User: The target is a DUF3304 domain-containing protein: MPTDITGIDHLAEHLSIQNFWVDGRSGFQAGGGGSAVCCVSLPRKWHPGLAAVVEWNTTNWRDCGWESRERRVPIERYDQVGALFVHFLSDGSVRAVSSNISPGYSNPDYLGPHDPIPRKQPWRTYDAQHERCPDQGEPTVMERAR

The starting minibinder is: MLEELVKIAEKYIEKGKNKYQRLSVKNIKKAVVNEYEKYEDKEELKASLIQVLEHFAKEAKEDELLKDLVEDLVKELIAAIKAAN

Modelled complex:
Amino acid sequence: MPTDITGIDHLAEHLSIQNFWVDGRSGFQAGGGGSAVCCVSLPRKWHPGLAAVVEWNTTNWRDCGWESRERRVPIERYDQVGALFVHFLSDGSVRAVSSNISPGYSNPDYLGPHDPIPRKQPWRTYDAQHERCPDQGEPTVMERAR
Amino acid sequence: MLEELVKIAEKYIEKGKNKYQRLSVKNIKKAVVNEYEKYEDKEELKASLIQVLEHFAKEAKEDELLKDLVEDLVKELIAAIKAAN
């Protein structure tokens, strides 16, 4: 079944995830969960061993570094297919939750992480003049022709 | 079936004229390979592959750098999927 993907950035105030991918599909920037990208696919029936391949770029706005990582992330058990929420947690772990309930303060029945989601714009906080970090990291999966 | 799809995708990587085109095909190859890991049922897998590939082709129509390459790739992949038992 086709399903939307949304990236949730729980990382520290100086970090951002400028792009992530799920099974080769770009989800663009992870943030507070306000945007979704169509689509990846999930089977109608969950089974043990179901996972997604998640790639992501993290920008550190204190030192202008960035890194790219890839991990095979288990998709947590679901009874019905919902949007795939990919959580980038502050301890560096990644969780993938299919849910028809969105993460957030107002949704206590959400079965995924309830960890804080910082309201942040580190590119403005640490680089307001756009002089310290002229490159925000390049896409690791898709590069435009120059 | 997977071996054939991978060979087709690799052929189209070689047809890419620049990094952008080649990376775009590599992402489609990755999507094909990863679908095999998500589905236990062959008919569900084939339906999902076709749907994922058609979505890539639909998006590529909006990008003049990718349009022809990705449409041709997707057409060949879908034909191979439909021909497989």
């Amino acid at each position: 079944m086709p399903t939307d993907i949304t990236g949730i950035d729980h990382l520290a105030e100086h970090l951002s995830i400028q792009n992530f991918w799920v099974d080769g599909r770009s989800g663009f920037q992870a943030g507070g969960g306000g945007s979704a990208v169509c689509c990846v696919s999930l089977p109608r029936k969950w089974h043990p061993g179901l996972a997604a391949v998640v790639e992501w770029n993290t920008t550190n706005w204190r030192d202008c570094g960035w890194e790219s990582r890839e991990r095979r992330v288990p998709i947590e058990r679901y009874d019905q297919v919902g949007a795939l929420f990919v959580h980038f947690l502050s301890d560096g772990s990644v969780r993938a939750v299919s849910s028809n309930i969105s993460p957030g303060y107002s949704n206590p029945d959400y079965l995924g992480p309830h960890d804080p989601i910082p309201r942040k714009q580190p590119w403005r906080t640490y680089d307001a003049q756009h002089e310290r970090c002229p490159d925000q990291g390049e896409p690791t999966v898709m590069e435009r022709a120059r | 079936m997977l071996e054939e799809l991978v060979k087709i995708a690799e052929k189209y990587i070689e047809k890419g004229k620049n990094k952008y085109q080649r990376l775009s095909v590599k992402n489609i190859k990755k999507a094909v390979v990863n679908e095999y890991e998500k589905y236990e049922d062959k008919e569900e897998l084939k339906a999902s592959l076709i749907q994922v590939l058609e979505h890539f082709a639909k998006e590529a129509k909006e990008d003049e750098l990718l349009k022809d390459l990705v449409e041709d790739l997707v057409k060949e992949l879908i034909a191979a999927i439909k021909a497989a038992n």

Model: All structures and outcomes discussed here are computed predictions, and none has been tested in the laboratory.

User: What does N34M do in the binder's second helix?

Model: This mutant is predicted to bind much more tightly. N34 hydrogen-bonds to target D23 and rests against D23 and V53. Methionine gives up the hydrogen bond, but still touches both residues and also reaches target A52, while binder K30 settles against target D23 and V53. A flexible, nonpolar side chain probably suits this small hydrophobic patch better than an amide does. N34M joins the parent sequence.

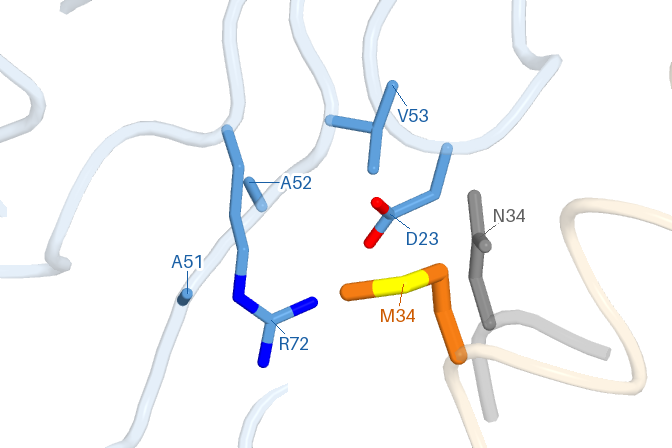
N34M near target D23, A52 and V53, with the old side chain gray, the new one orange and target residues blue. Throughout, dashed lines are the polar contacts of just the one model drawn; the text follows the consensus of the predictions, so the two can differ.

User: How about another nonpolar residue there, M34L?

Model: The modelled interface deteriorates sharply. Leucine keeps target D23 and V53 but misses A52, and binder N27 and K30 lose packing too. Hydrophobicity alone seems insufficient, perhaps because a shorter, branched chain cannot follow the surface as methionine does. M34 stays.

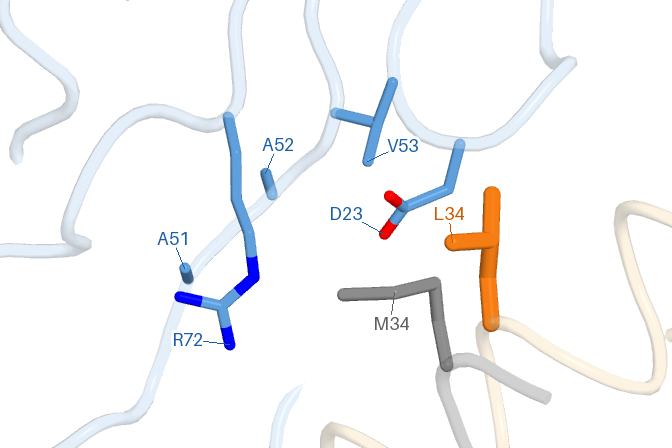
M34L beside target D23, A52 and V53.

User: What happens with K38F, at the end of that helix?

Model: It is predicted to weaken binding greatly, so K38 is retained. The lysine forms a salt bridge with target D23, hydrogen-bonds to the backbone of target S41 and lies against target L50, while its own backbone bonds to target H47. The mutant cannot be placed reliably on the target. A likely reason is that phenylalanine offers neither a charge nor a side-chain hydrogen bond.

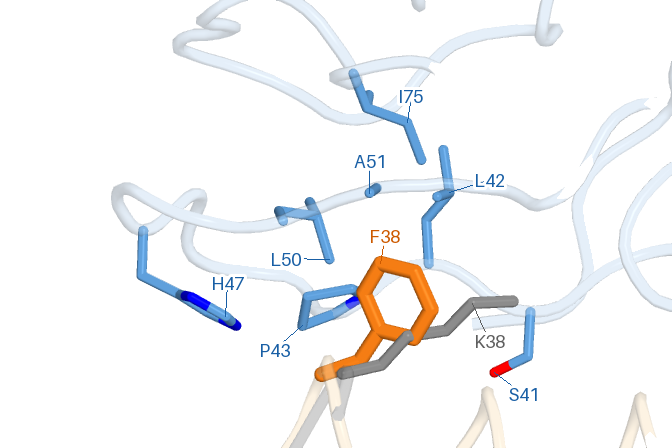
K38F overlaid on the parent pose, with target S41, H47 and L50.

User: And E37A together with Y39I?

Model: This pair is predicted to bind far more weakly and is dropped. Binder E37 makes a salt bridge with target R72. Y39, in the following loop, hydrogen-bonds to target S41 and the backbones of M1 and L42, and leans on P43. Neither replacement has a side chain capable of those polar contacts, and no dependable binding arrangement emerges. Either mutation could be responsible.

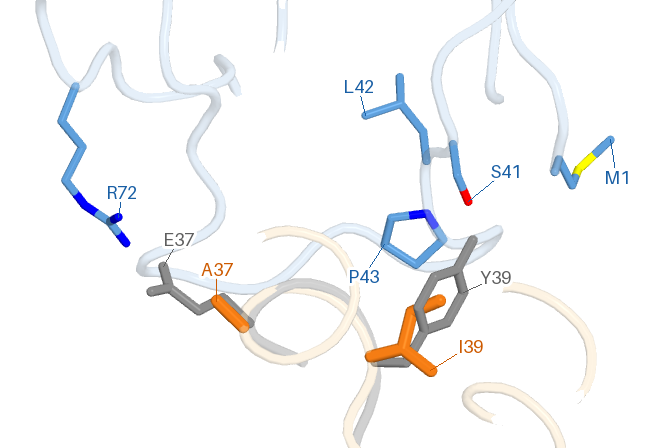
E37A and Y39I overlaid on the parent pose, with target M1, S41, L42, P43 and R72.

User: What about E44S with S48T, in the third helix?

Model: Predicted binding becomes much weaker, and the parent sequence stands. Binder E44 has no persistent target contact in the parent, while S48 hydrogen-bonds to target S41. Threonine's extra methyl group might crowd that site, or the lost negative charge might matter near target R44. With the mutant's position uncertain, the contacts cannot settle this.

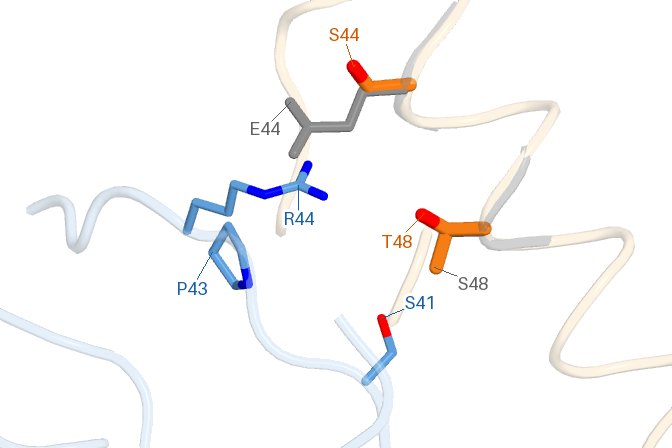
E44S and S48T overlaid on the parent pose, with target S41, P43 and R44.

User: How does S48D fare alone?

Model: The modelled interface improves greatly. Serine's hydrogen bond to target S41 gives way to a salt bridge with target R44, a hydrogen bond to the M1 backbone and packing against M1 and P2. A carboxylate plausibly suits this spot because it can both pair with arginine and accept hydrogen bonds. The gain comes even though binder M34 loses target A52 and binder E35 moves close to the similarly charged target D23. S48D is carried forward.

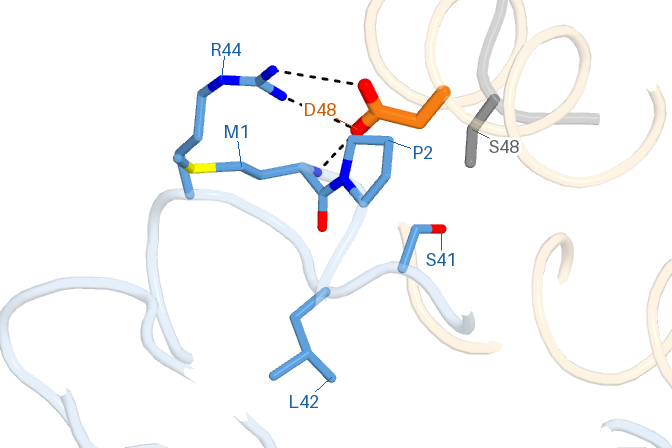
S48D among target M1, P2, S41 and R44.

User: What do Y20D and K38L do together?

Model: They are predicted to weaken binding severely, and neither is kept. Binder Y20 has no steady partner on the target, whereas K38 still pairs with target D23. The mutant has no trustworthy placement. Losing the lysine is the likelier cause, though this pair cannot establish that.

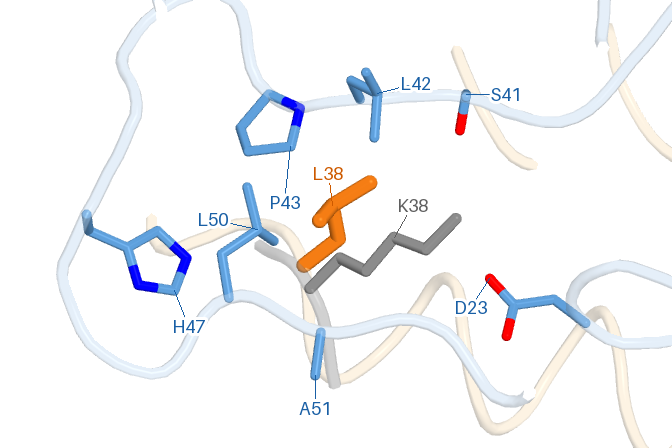
K38L overlaid on the parent pose, with target D23, S41, H47 and L50.

User: What about F56W in the third helix?

Model: Predicted binding is essentially unchanged. F56 rests against target R25, and tryptophan keeps that contact while extending to G24. The added surface apparently contributes little, so the parent sequence keeps F56.

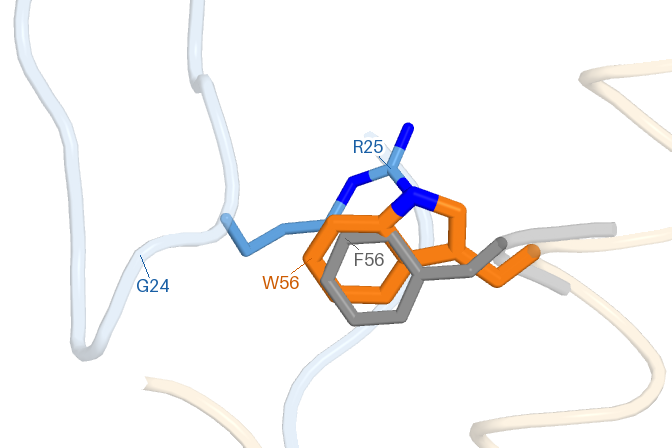
F56W beside target G24 and R25.

User: And N27Q in the second helix?

Model: The modelled interface is about as good as before. N27 sits against target G24, while the longer glutamine only grazes W21, G24 and E55. Close packing here therefore seems dispensable, but with no gain, N27 remains.

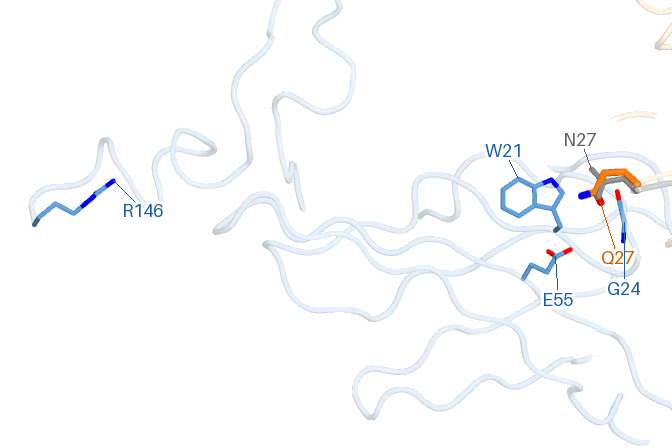
N27Q near target W21, G24 and E55.

User: What does K38L do by itself?

Model: It is predicted to bind much more weakly and is set aside. No reliable complex emerges, so this mutation is enough to account for the loss seen alongside Y20D. Leucine could in principle touch target L50, but it cannot replace lysine's bonds to target D23 and the S41 backbone.

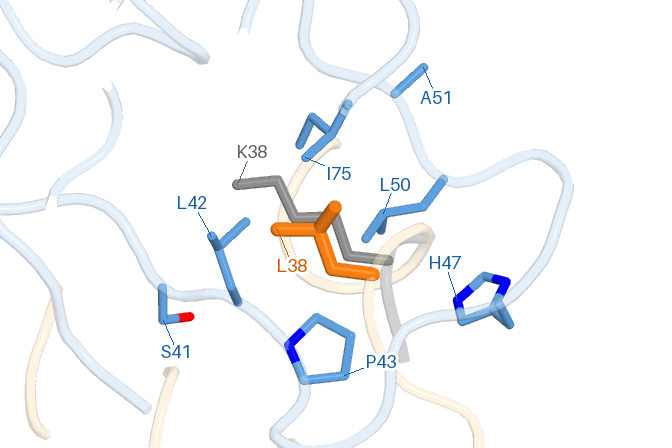
K38L overlaid on the parent pose, with target S41, L42, H47 and L50.

User: How about K38M?

Model: Again the modelled interface deteriorates badly, leaving the binder's placement unresolved. Methionine is long and unbranched like lysine, but uncharged. This suggests that shape is not enough, and that the position needs the amino group that pairs with target D23 and bonds to the target backbone. K38 stays.

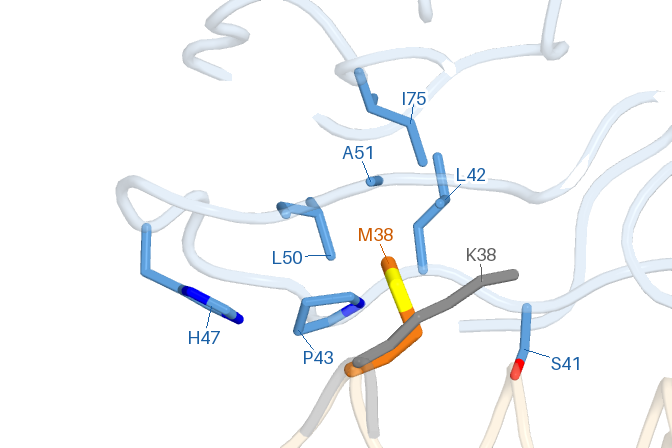
K38M overlaid on the parent pose, with target S41, L42, H47 and L50.

User: What is the effect of E59Y in the third helix?

Model: A large weakening of binding is predicted. E59 forms a salt bridge with target R25, whereas the tyrosine lies against target F28, Q29 and S35, with the binder sitting differently. The charge pair may help hold the original orientation, and the new packing apparently does not compensate for it. E59 is retained.

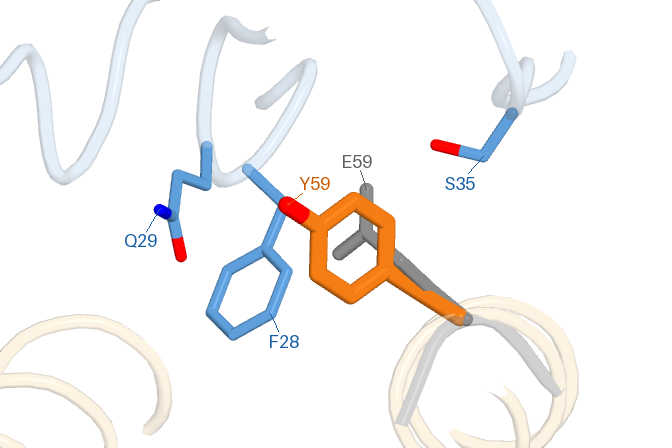
E59Y with the parent binder overlaid on the new pose, near target F28, Q29 and S35.

User: What about combining E35T with F56W?

Model: This mutant is predicted to bind more tightly, and both mutations enter the parent sequence. E35, in the second helix, hydrogen-bonds to target S41 but sits near the negative target D23. Threonine only brushes S41 and carries no charge. W56 keeps phenylalanine's contact with target R25 and adds a hydrogen bond to the backbone of target C39. Meanwhile, binder K38 loses its bond to the target S41 backbone and gains packing on L42.

Since F56W alone makes little difference, relief of charge repulsion by E35T is a plausible explanation. E35T is not tested separately, however, so the two may act together.

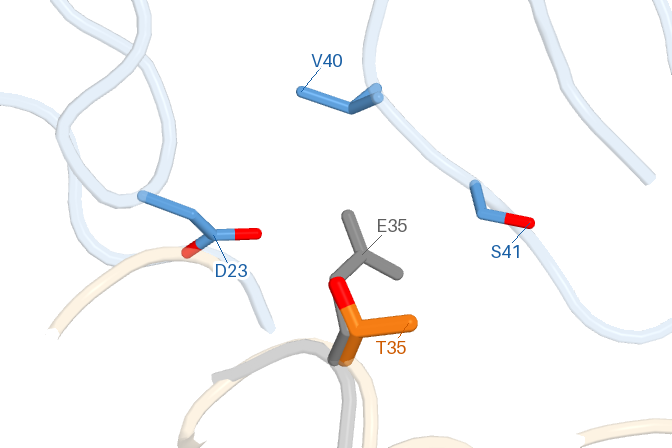
E35T near target D23, V40 and S41.

User: How do N27H and K38Y fare?

Model: Together they are predicted to weaken binding drastically, and both are discarded. In the parent, N27 touches target G24, while K38 pairs with target D23, bonds to the A51 backbone and lies against L42 and L50. The mutant's contacts are too uncertain to read. The other substitutions of K38 point to the missing lysine, although histidine may contribute.

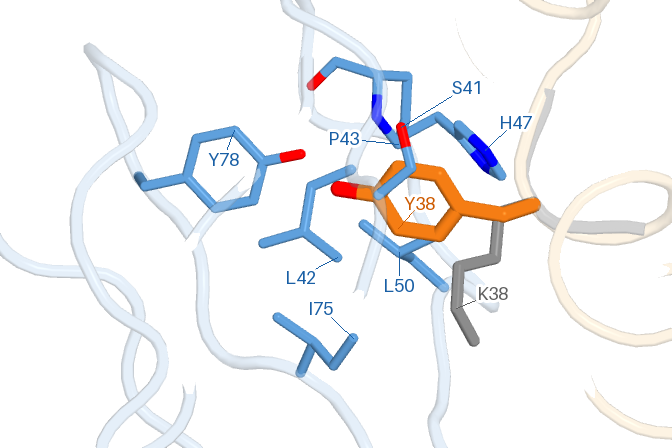
K38Y overlaid on the parent pose, with target L42, H47 and L50.

User: What does W56E do?

Model: It leaves predicted binding about the same. Tryptophan's packing on target R25 and its bond to the C39 backbone are exchanged for a salt bridge with R25. Arginine can partner either an aromatic ring or a carboxylate, so the trade may be roughly even. W56 remains.

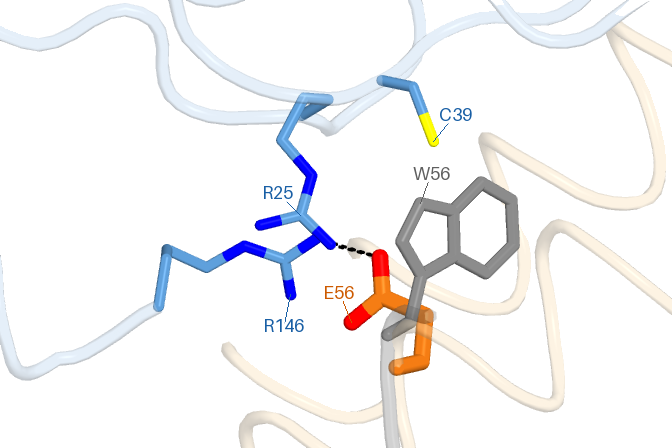
W56E beside target R25 and C39.

User: And H55V with W56Y?

Model: The modelled interface holds roughly steady. Valine touches target C38 and C39 just as histidine does, and tyrosine stays against target R25 without tryptophan's bond to C39. This part of the third helix appears tolerant, and the parent sequence is unchanged.

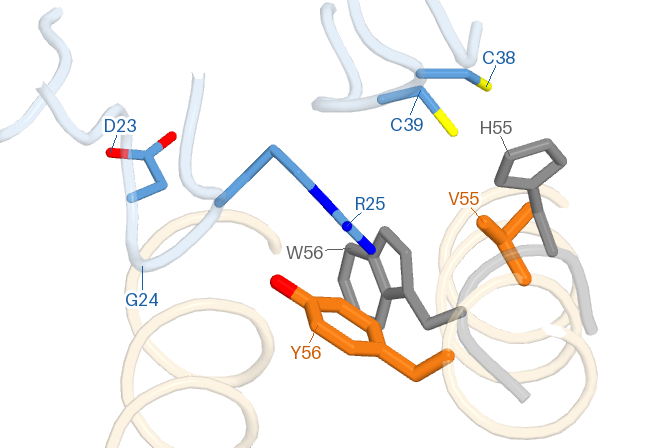
H55V and W56Y near target R25, C38 and C39.

User: Which design is best overall?

Model: The one carrying N34M, E35T, S48D and F56W, which is predicted to bind far more tightly than the start, with a confidently modelled interface. Its sequence is: MLEELVKIAEKYIEKGKNKYQRLSVKNIKKAVVMTYEKYEDKEELKADLIQVLEHWAKEAKEDELLKDLVEDLVKELIAAIKAAN

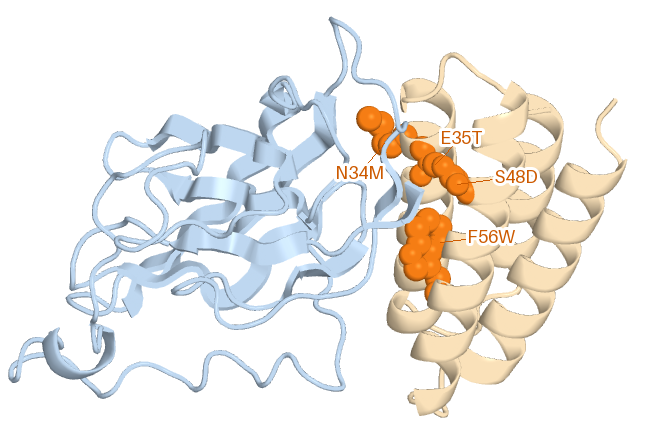
The final complex, with the target pale blue, the binder pale orange and side chains that differ from the start as orange spheres.

User: What does this target want from a binder?

Model: The predictions favor well-placed charges around a small nonpolar contact. On the binder, that means lysine at 38 for target D23, aspartate at 48 for target R44 and the M1 backbone, glutamate at 59 for target R25, and methionine at 34 against target V53. The best model also retains binder K30, paired with target E55 and E70, and binder Y39, bonded to target M1, S41 and L42, though neither is varied alone.

Neutral threonine at binder position 35 is favored over glutamate, at least alongside W56. Positions 27, 55 and 56 appear more forgiving, with 56 accepting an aromatic ring or glutamate beside target R25.

The predictions argue against leucine at 34, tyrosine at 59 and the pairs E37A with Y39I and E44S with S48T. Most consistently, they disfavor replacing binder K38 with a nonpolar or aromatic side chain.